# Nanobody design against a Sphaerisporangium anti-sigma factor antagonist

The target was the anti-sigma factor antagonist from Sphaerisporangium.

Target sequence: MGHSLHRPAEKLLGGKGCTSMPASQHGPHVEIRVERLEHCTVLRVLGELDFQGTPMFYAHIDGAWASDQGGPRLVIDLHEMRFCDSAGLGALVYAFNQVTSAKGRLLLAAVPVHLRRRMRISGLERHLESRETVEQAVNELCEP

Starting nanobody, numbered sequentially rather than by an antibody scheme: EVQLVESGGGLVQAGGSLRLSCVASGITLSDNILAWYRQPPGNERDWVATIFGDLSFYADSVKGRFTVSRDNAKNTLYLQMNSLEPEDTATYYCWDENYDIWGQGTLVTVSS

Predicted complex (target, then binder):
């Protein structure tokens, strides 16, 4: 069927191209953990950032920053993210927009290689800045 | 089936303008990450612009001269190209990240 593979709240990402990914059977398989440090926030994504999980991610992004100075500083830690589809990549773009619109800065940490490749192909890599580890991102962004 | 078709290319003098179109069939573009690329003669494809929702991103070489946009009612992606330079000569392709599909390309030639 000619439905968008990434649009309906379909249990799979809309067909054959998506069947190589784990299927979600009963809602989102994502957990978002928030750690608020003195000068920044670290948002850790665990599990699958996909069509079903991105609403939870959006909710945490909308609630994650309360900065009194210089806009929000946000690190998104991806080292325990096991899967990210196009909805997930779109969610990272959303986070970037929200942070930069508030005059803040966003760093991704531990981006999986195949997501980094998709970021490069879509022209997003230069905007979604990343560091190899959470420690590197935190040292850069969250220190006074 | 699923298809992206570019149009609007042609020959234009330096300083001129063109608007490229990319019409999708078999898919809906409205929530997708969409991009324009270009391939200059004898060179690799270079990223030009990306649109997602209301957000747009541009390569430094085209920022301020090119505008990417989308018309959801027409299921069409656009690239408005102003102040064209000979270095903009290329085959322009649209790309849908969600489906990982490309159009066939449309040739833009900018003469000095």

Every structure and binding outcome here was computed, not measured.

## 1. Gly53Arg and Asn98Ala

The binder's Gly53 in CDR2 had no lasting contact, while Asn98 in CDR3 rested against target Ser86. With both mutations adopted, the binder was predicted to bind more tightly and became the incumbent. The pose shifted, with Arg53 grazing target Tyr58, Ala98 grazing Ser86 and framework Trp47 hydrogen-bonding to the target's Ser122 backbone. Better seating may explain the gain, though neither mutation was isolated.

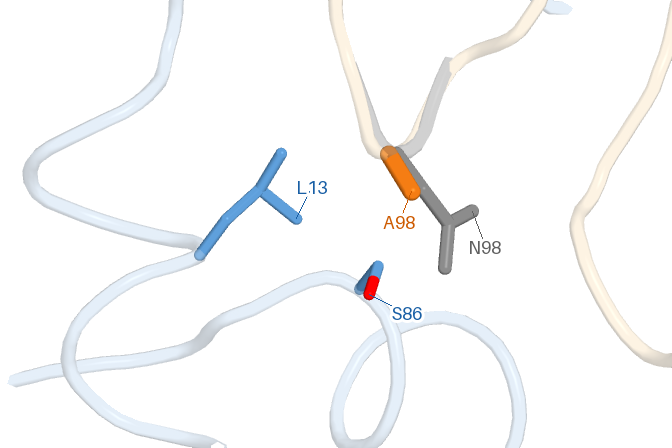
Asn98Ala near target Leu13 and Ser86, with the old binder overlaid on the new pose (old side chain gray, new orange, target residues blue). In every panel, a dashed line is a polar contact in that particular model; the text goes by what most predictions agree on, which may be fewer bonds.

## 2. Arg53Tyr and Ala98Val

Binder Arg53 and Ala98 only brushed target Tyr58 and Ser86, respectively. Predicted affinity went down, and the incumbent stayed. In a shifted pose, Tyr53 lay against target Leu5 and Pro8, while binder Trp47 lost its packing on target Ser122. The new contacts may have come at the main site's expense.

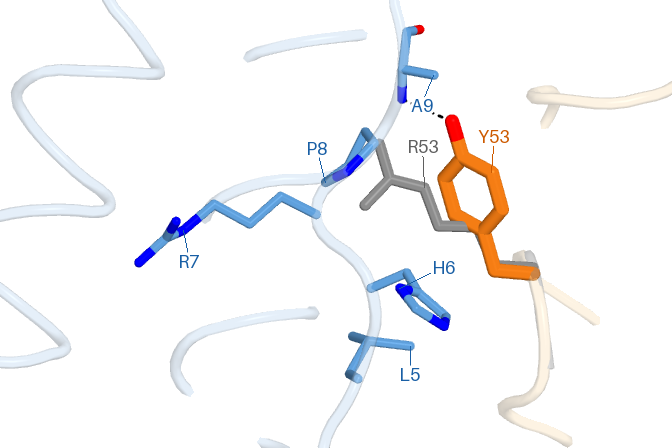
Arg53Tyr beside target Leu5 through Ala9, with the old binder overlaid on the new pose.

## 3. Ala98Ile

This candidate enlarged only Ala98, which skimmed target Ser86. The predicted binding outlook was negative, so alanine was kept. Ile98 did pack against Ser86, but the pose moved and binder Trp47 again lost its packing on target Ser122. A beta-branched side chain here probably disturbed how the binder sat.

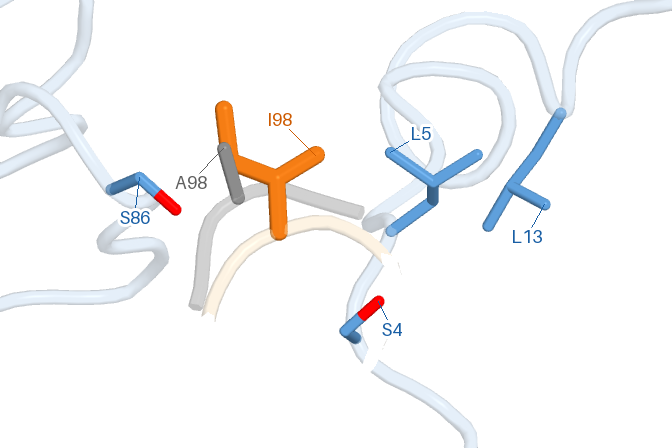
Ala98Ile with target Ser4, Leu5, Leu13 and Ser86.

## 4. Phe57Leu

Phe57 in CDR2 nestled among target Val93, Phe96, Leu124 and His127, between a helix and a loop. Leucine made for a worse predicted binder and was dropped. Leu57 retained only the His127 contact, suggesting that it was too small to span this largely hydrophobic patch.

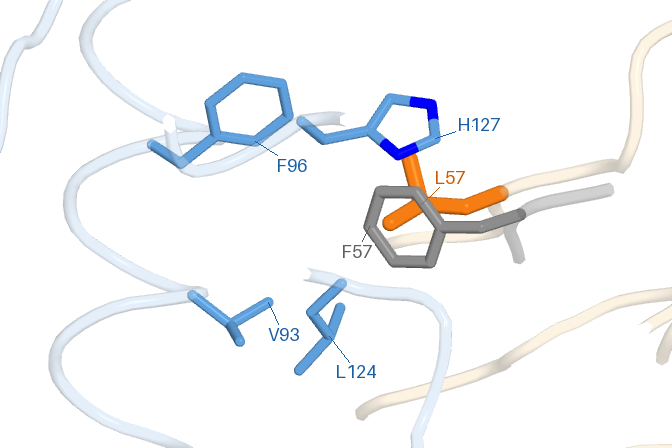
Phe57Leu among target Val93, Phe96, Leu124 and His127.

## 5. Leu29Ile and Ala98Glu

Leu29 in CDR1 had no regular partner, and Ala98 lightly touched target Ser86. With both changed, the binder was expected to bind about as before, and the incumbent stood. Ile29 remained unengaged, Glu98 packed against Ser86, and binder Glu97 gained a hydrogen bond to that serine. Position 98 apparently had room for a longer, flexible side chain.

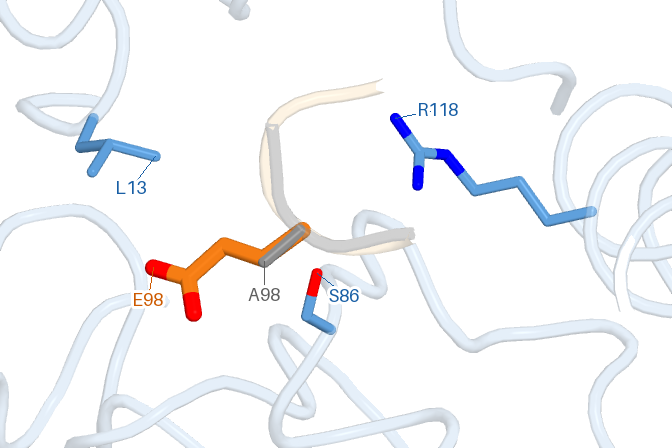
Ala98Glu with target Leu13, Ser86 and Arg118.

## 6. Phe52Leu and Arg53Asn

In CDR2, Phe52 covered target Gly90 and Val93, while Arg53 just reached target Tyr58. Computed affinity fell sharply, and the pair was discarded. Leu52 kept the same partners, but Asn53 held no stable contact and the pose shifted. A flat ring may suit the helix surface at Gly90 better than leucine, although losing the arginine could also have mattered.

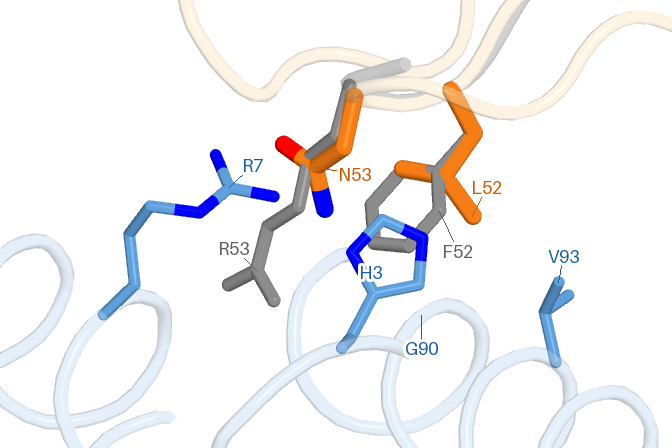
Phe52Leu and Arg53Asn near target His3, Arg7, Gly90 and Val93, with the old binder overlaid on the new pose.

## 7. Arg53Lys, Leu55Pro, Glu97Gln and Asp100Tyr

In CDR2, Arg53 brushed target Tyr58 and Leu55 met target Asn97. In CDR3, Glu97 lay against target Ser86 and Leu89 and formed a salt bridge with Arg118, while Asp100 paired with target Arg117. The modelled outlook was strongly negative, and nothing was kept.

Lys53 and Pro55 preserved the old contacts, but both salt bridges vanished: Gln97 only hydrogen-bonded to Arg118, and Tyr100 grazed target Ile121. Binder Trp47 also lost its hydrogen bond. Removing the acids facing these arginines was a plausible cause, though proline may also have strained CDR2.

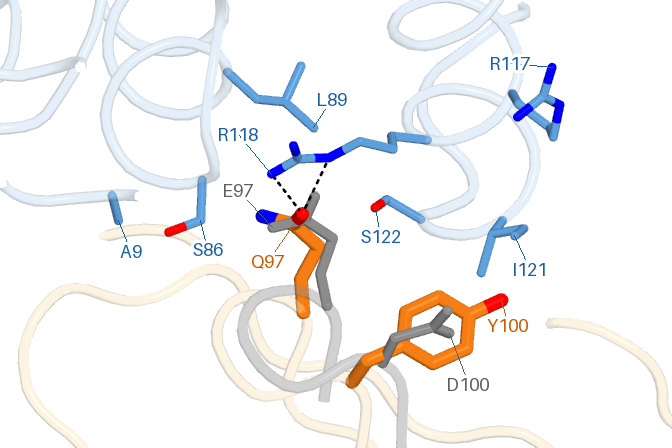
Glu97Gln and Asp100Tyr with target residues including Ser86, Arg117, Arg118 and Ile121.

## 8. Ile33Pro and Phe57Tyr

Ile33 in CDR1 sat against target Leu89 and Leu124, and Phe57 against target Val93, Phe96, Leu124 and His127. The mutations made for a far worse predicted binder and were rejected. The candidate could not be placed reliably, so no contacts were available to explain why. Proline may have distorted CDR1, or the tyrosine hydroxyl may have fitted poorly among nonpolar neighbours.

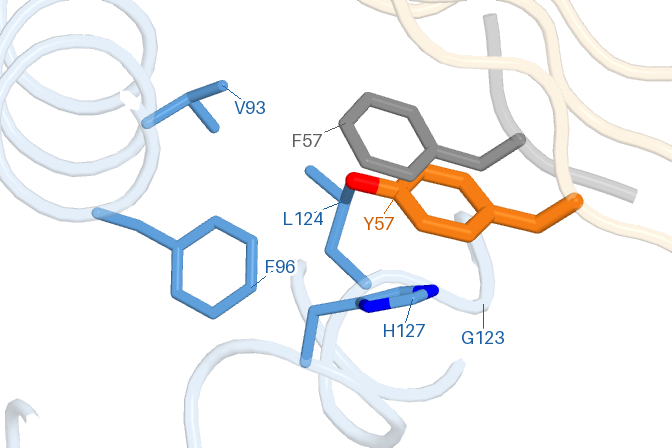
Phe57Tyr with target Val93, Phe96, Gly123, Leu124 and His127.

## 9. Ile33Val

This mutation trimmed a carbon from the CDR1 side chain touching target Leu89 and Leu124. With valine in place, the binder was predicted to bind more loosely, so isoleucine stayed. Val33 kept Leu89 and gained a backbone hydrogen bond to target Ser86, but no longer reached Leu124. In this background, the shorter reach perhaps outweighed new packing by binder Thr50 on Leu124 and binder Arg53 on target Tyr58.

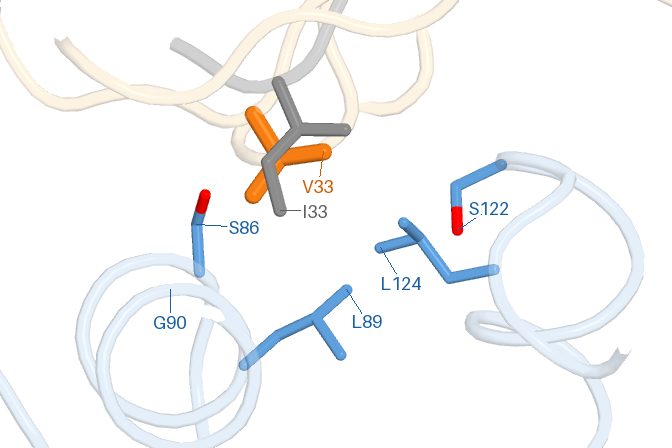
Ile33Val with target Ser86, Leu89, Gly90, Ser122 and Leu124.

## 10. Thr50Arg

Thr50 in CDR2 hydrogen-bonded to the backbone of target Ser122. Predicted affinity dropped steeply, and threonine was retained. No dependable pose emerged. A long, charged side chain probably could not fit where the binder approached the target's main chain so closely.

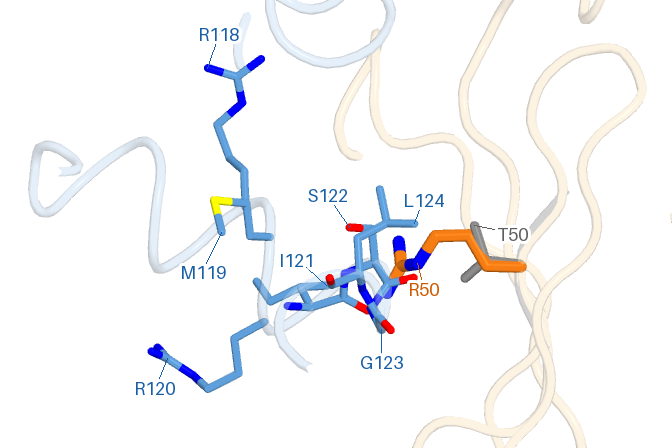
Thr50Arg overlaid on the earlier design's pose, beside target Arg118 through Leu124.

## 11. Leu55Ile

Leu55 in CDR2 leaned on target Asn97. The predicted binding outlook for isoleucine was positive, and this candidate became the incumbent. Ile55 held on to Asn97 and added target Val93, one helical turn away. Branching nearer the backbone likely fitted this helix face better, even though binder Trp47 lost its packing on target Ser122.

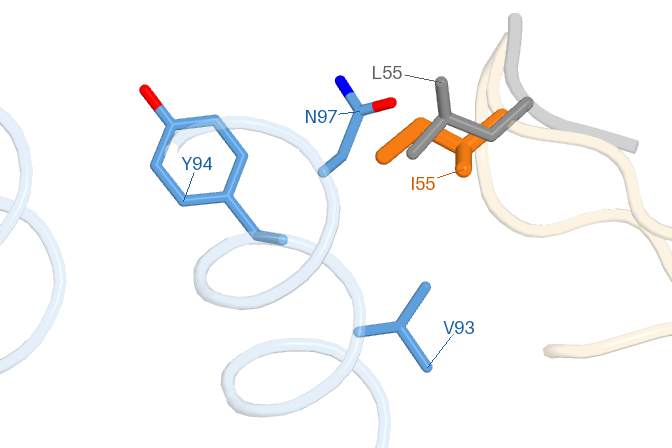
Leu55Ile beside target Val93, Tyr94 and Asn97.

## 12. Phe52Tyr, Ile55Val, Glu97Asp and Tyr99Asp

Binder Phe52 touched target Gly90 and Val93, Ile55 touched target Val93 and Asn97, and Glu97 engaged target Ser86, Leu89 and Arg118. Tyr99 in CDR3 had no consistent partner. Together the mutations made for a much worse predicted binder, and the incumbent remained.

Tyr52 and Val55 kept the old partners, with Tyr52 adding a hydrogen bond to target Tyr58. Asp97 preserved the Arg118 salt bridge, and Asp99 stayed unengaged. These contacts did not explain so large a loss.

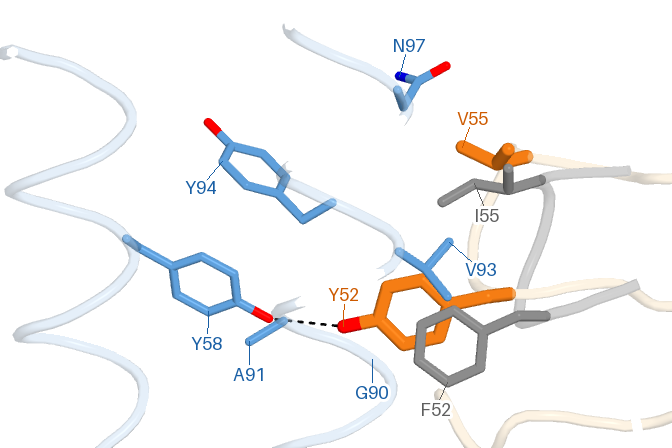
Phe52Tyr and Ile55Val with target residues including Tyr58, Gly90, Val93 and Asn97.

## 13. Glu97Asp

Binder Glu97, which packed against target Ser86 and Leu89 and paired with Arg118, was now shortened alone. With aspartate substituted, modelled binding was much as before, and the incumbent was unchanged. Asp97 gave up Leu89 but kept the salt bridge and hydrogen-bonded to Ser86. Charge seemed more important than length, and this mutation alone did not account for candidate 12.

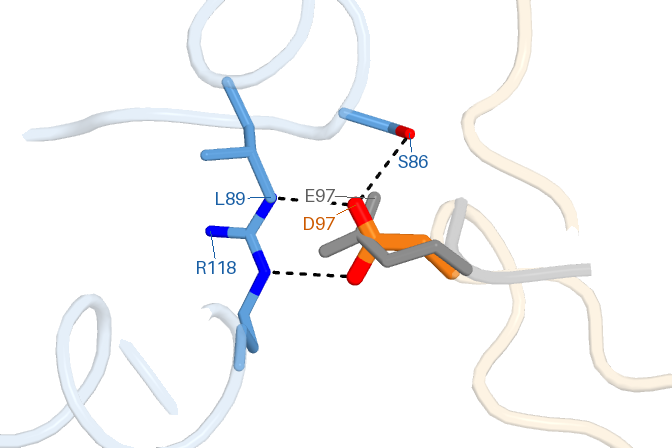
Glu97Asp with target Ser86, Leu89 and Arg118.

## 14. Asp31Asn, Glu97Asp, Ala98Gly and Tyr99Asn

Asp31 in CDR1 and Tyr99 in CDR3 lacked stable contacts. Binder Glu97 engaged target Ser86, Leu89 and Arg118, and Ala98 skimmed Ser86. Predicted affinity went up, and all four mutations entered the incumbent.

Asn31 now packed against target Phe51. Asp97 kept the salt bridge and hydrogen-bonded to Ser86, which also gained contacts with binder Asn32 and the Ile33 backbone. Gly98 hardly touched the target, and Asn99 stayed free. A closer fit of CDR1 may have helped, but no single mutation could be credited.

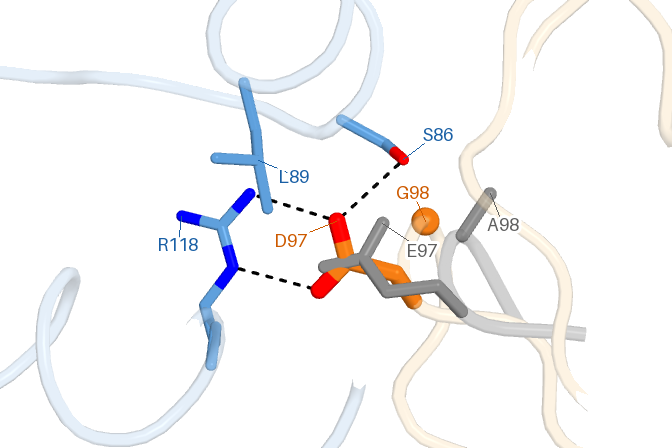
Glu97Asp and Ala98Gly with target Ser86, Leu89 and Arg118.

## 15. Asn31Phe, Ile33Trp, Arg53Ser and Phe57Lys

Binder Asn31 met target Phe51, and Ile33 contacted target Ser86, Leu89, Gly90 and Leu124. Arg53 by now packed against and hydrogen-bonded to target Tyr58, while Phe57 filled the patch around target Phe96. The computed binding outlook was very poor, and the candidate was set aside without a trustworthy pose. Crowding by tryptophan and burial of lysine's charge were both plausible causes.

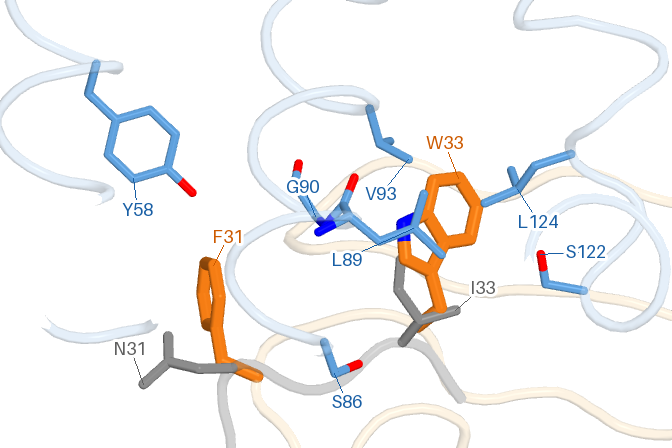
Ile33Trp and Asn31Phe overlaid on the earlier design's pose, near target residues including Tyr58, Ser86, Leu89 and Leu124.

## 16. Asn31Leu and Asp97Gln

Binder Asn31 rested on target Phe51, while Asp97 bonded to target Ser86 and Arg118. Against this target, the pair made for a far worse predicted binder and was not kept. Leu31 lost Phe51, and Gln97 traded the salt bridge for hydrogen bonds to target Arg118 and Ser122. Binder Ile33 also lost its backbone bond to Ser86. As in candidate 7, the missing charge was a likely contributor, though glutamine was never tried alone.

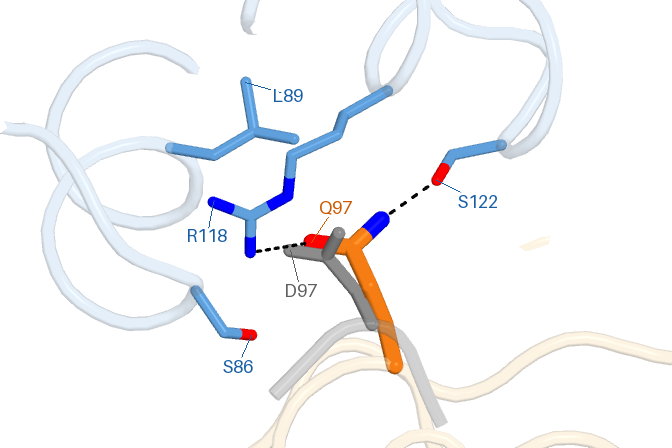
Asp97Gln with target Ser86, Leu89, Arg118 and Ser122.

## 17. Asn32Gln and Ile33Val

In CDR1, Asn32 lay against target Ser86, while Ile33 made a backbone hydrogen bond to it and touched target Leu89, Gly90 and Leu124. With both mutations, the binder was predicted to bind about as before, so the incumbent stayed. Gln32 only grazed Ser86, and Val33 kept just the backbone bond and Leu89. The contacts left unexplained why valine was tolerated here but not in candidate 9; Gln32 or the newer background may have compensated.

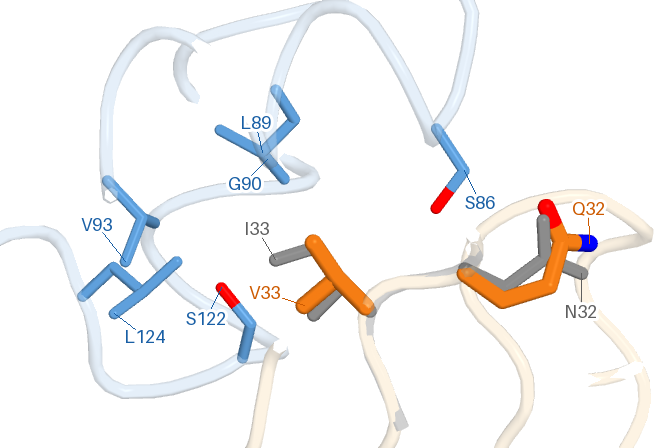
Ile33Val and Asn32Gln with target residues including Ser86, Leu89, Gly90 and Leu124.

## Final design

Candidate 14 was the best overall, with a confidently modelled interface and far better predicted binding than the start. Its net mutations were Asp31Asn, Gly53Arg, Leu55Ile, Glu97Asp, Asn98Gly and Tyr99Asn.

Final sequence: EVQLVESGGGLVQAGGSLRLSCVASGITLSNNILAWYRQPPGNERDWVATIFRDISFYADSVKGRFTVSRDNAKNTLYLQMNSLEPEDTATYYCWDDGNDIWGQGTLVTVSS

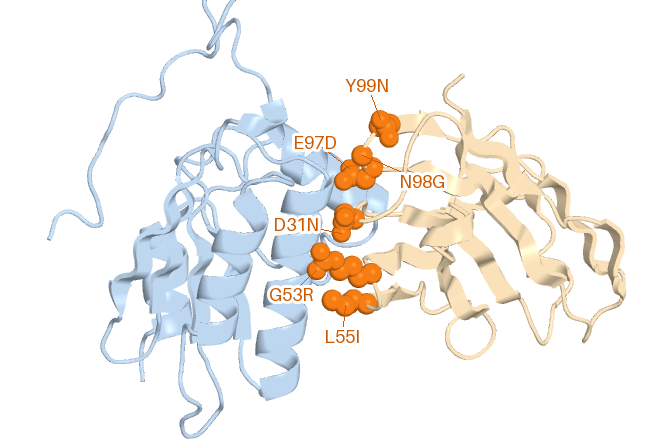
The final complex, with the target pale blue, the binder pale orange and side chains that differ from the start as orange spheres.

## What this target wants from a binder

The predictions favored close hydrophobic coverage of the target's Leu89 to Asn97 helix face and the loop carrying Leu124 and His127. Binder Ile33, Phe52, Ile55 and Phe57 supplied it. Single mutations supported isoleucine over leucine at 55, phenylalanine over leucine at 57 and, in one background, isoleucine over valine at 33.

They also favored an acid at binder position 97, either aspartate or glutamate, facing target Arg118, with weaker evidence for Asp100 facing target Arg117. Small, polar Thr50 and framework Tyr37 and Trp47 hydrogen-bonded to the target backbone at Ile121 and Ser122, with binder Trp95 and Trp102 packed alongside. Binder Asn31 and Arg53, which met target Phe51 and Tyr58, and a small residue at 98 appeared in improved designs, but only in combinations.

The predictions disfavored arginine at binder position 50 and beta-branching at 98. Candidates that neutralized position 97, replaced Phe52, or combined proline or tryptophan at 33 with a more polar residue at 57 all fared far worse, although each carried several mutations. Extra contacts alone did not reliably improve predicted binding.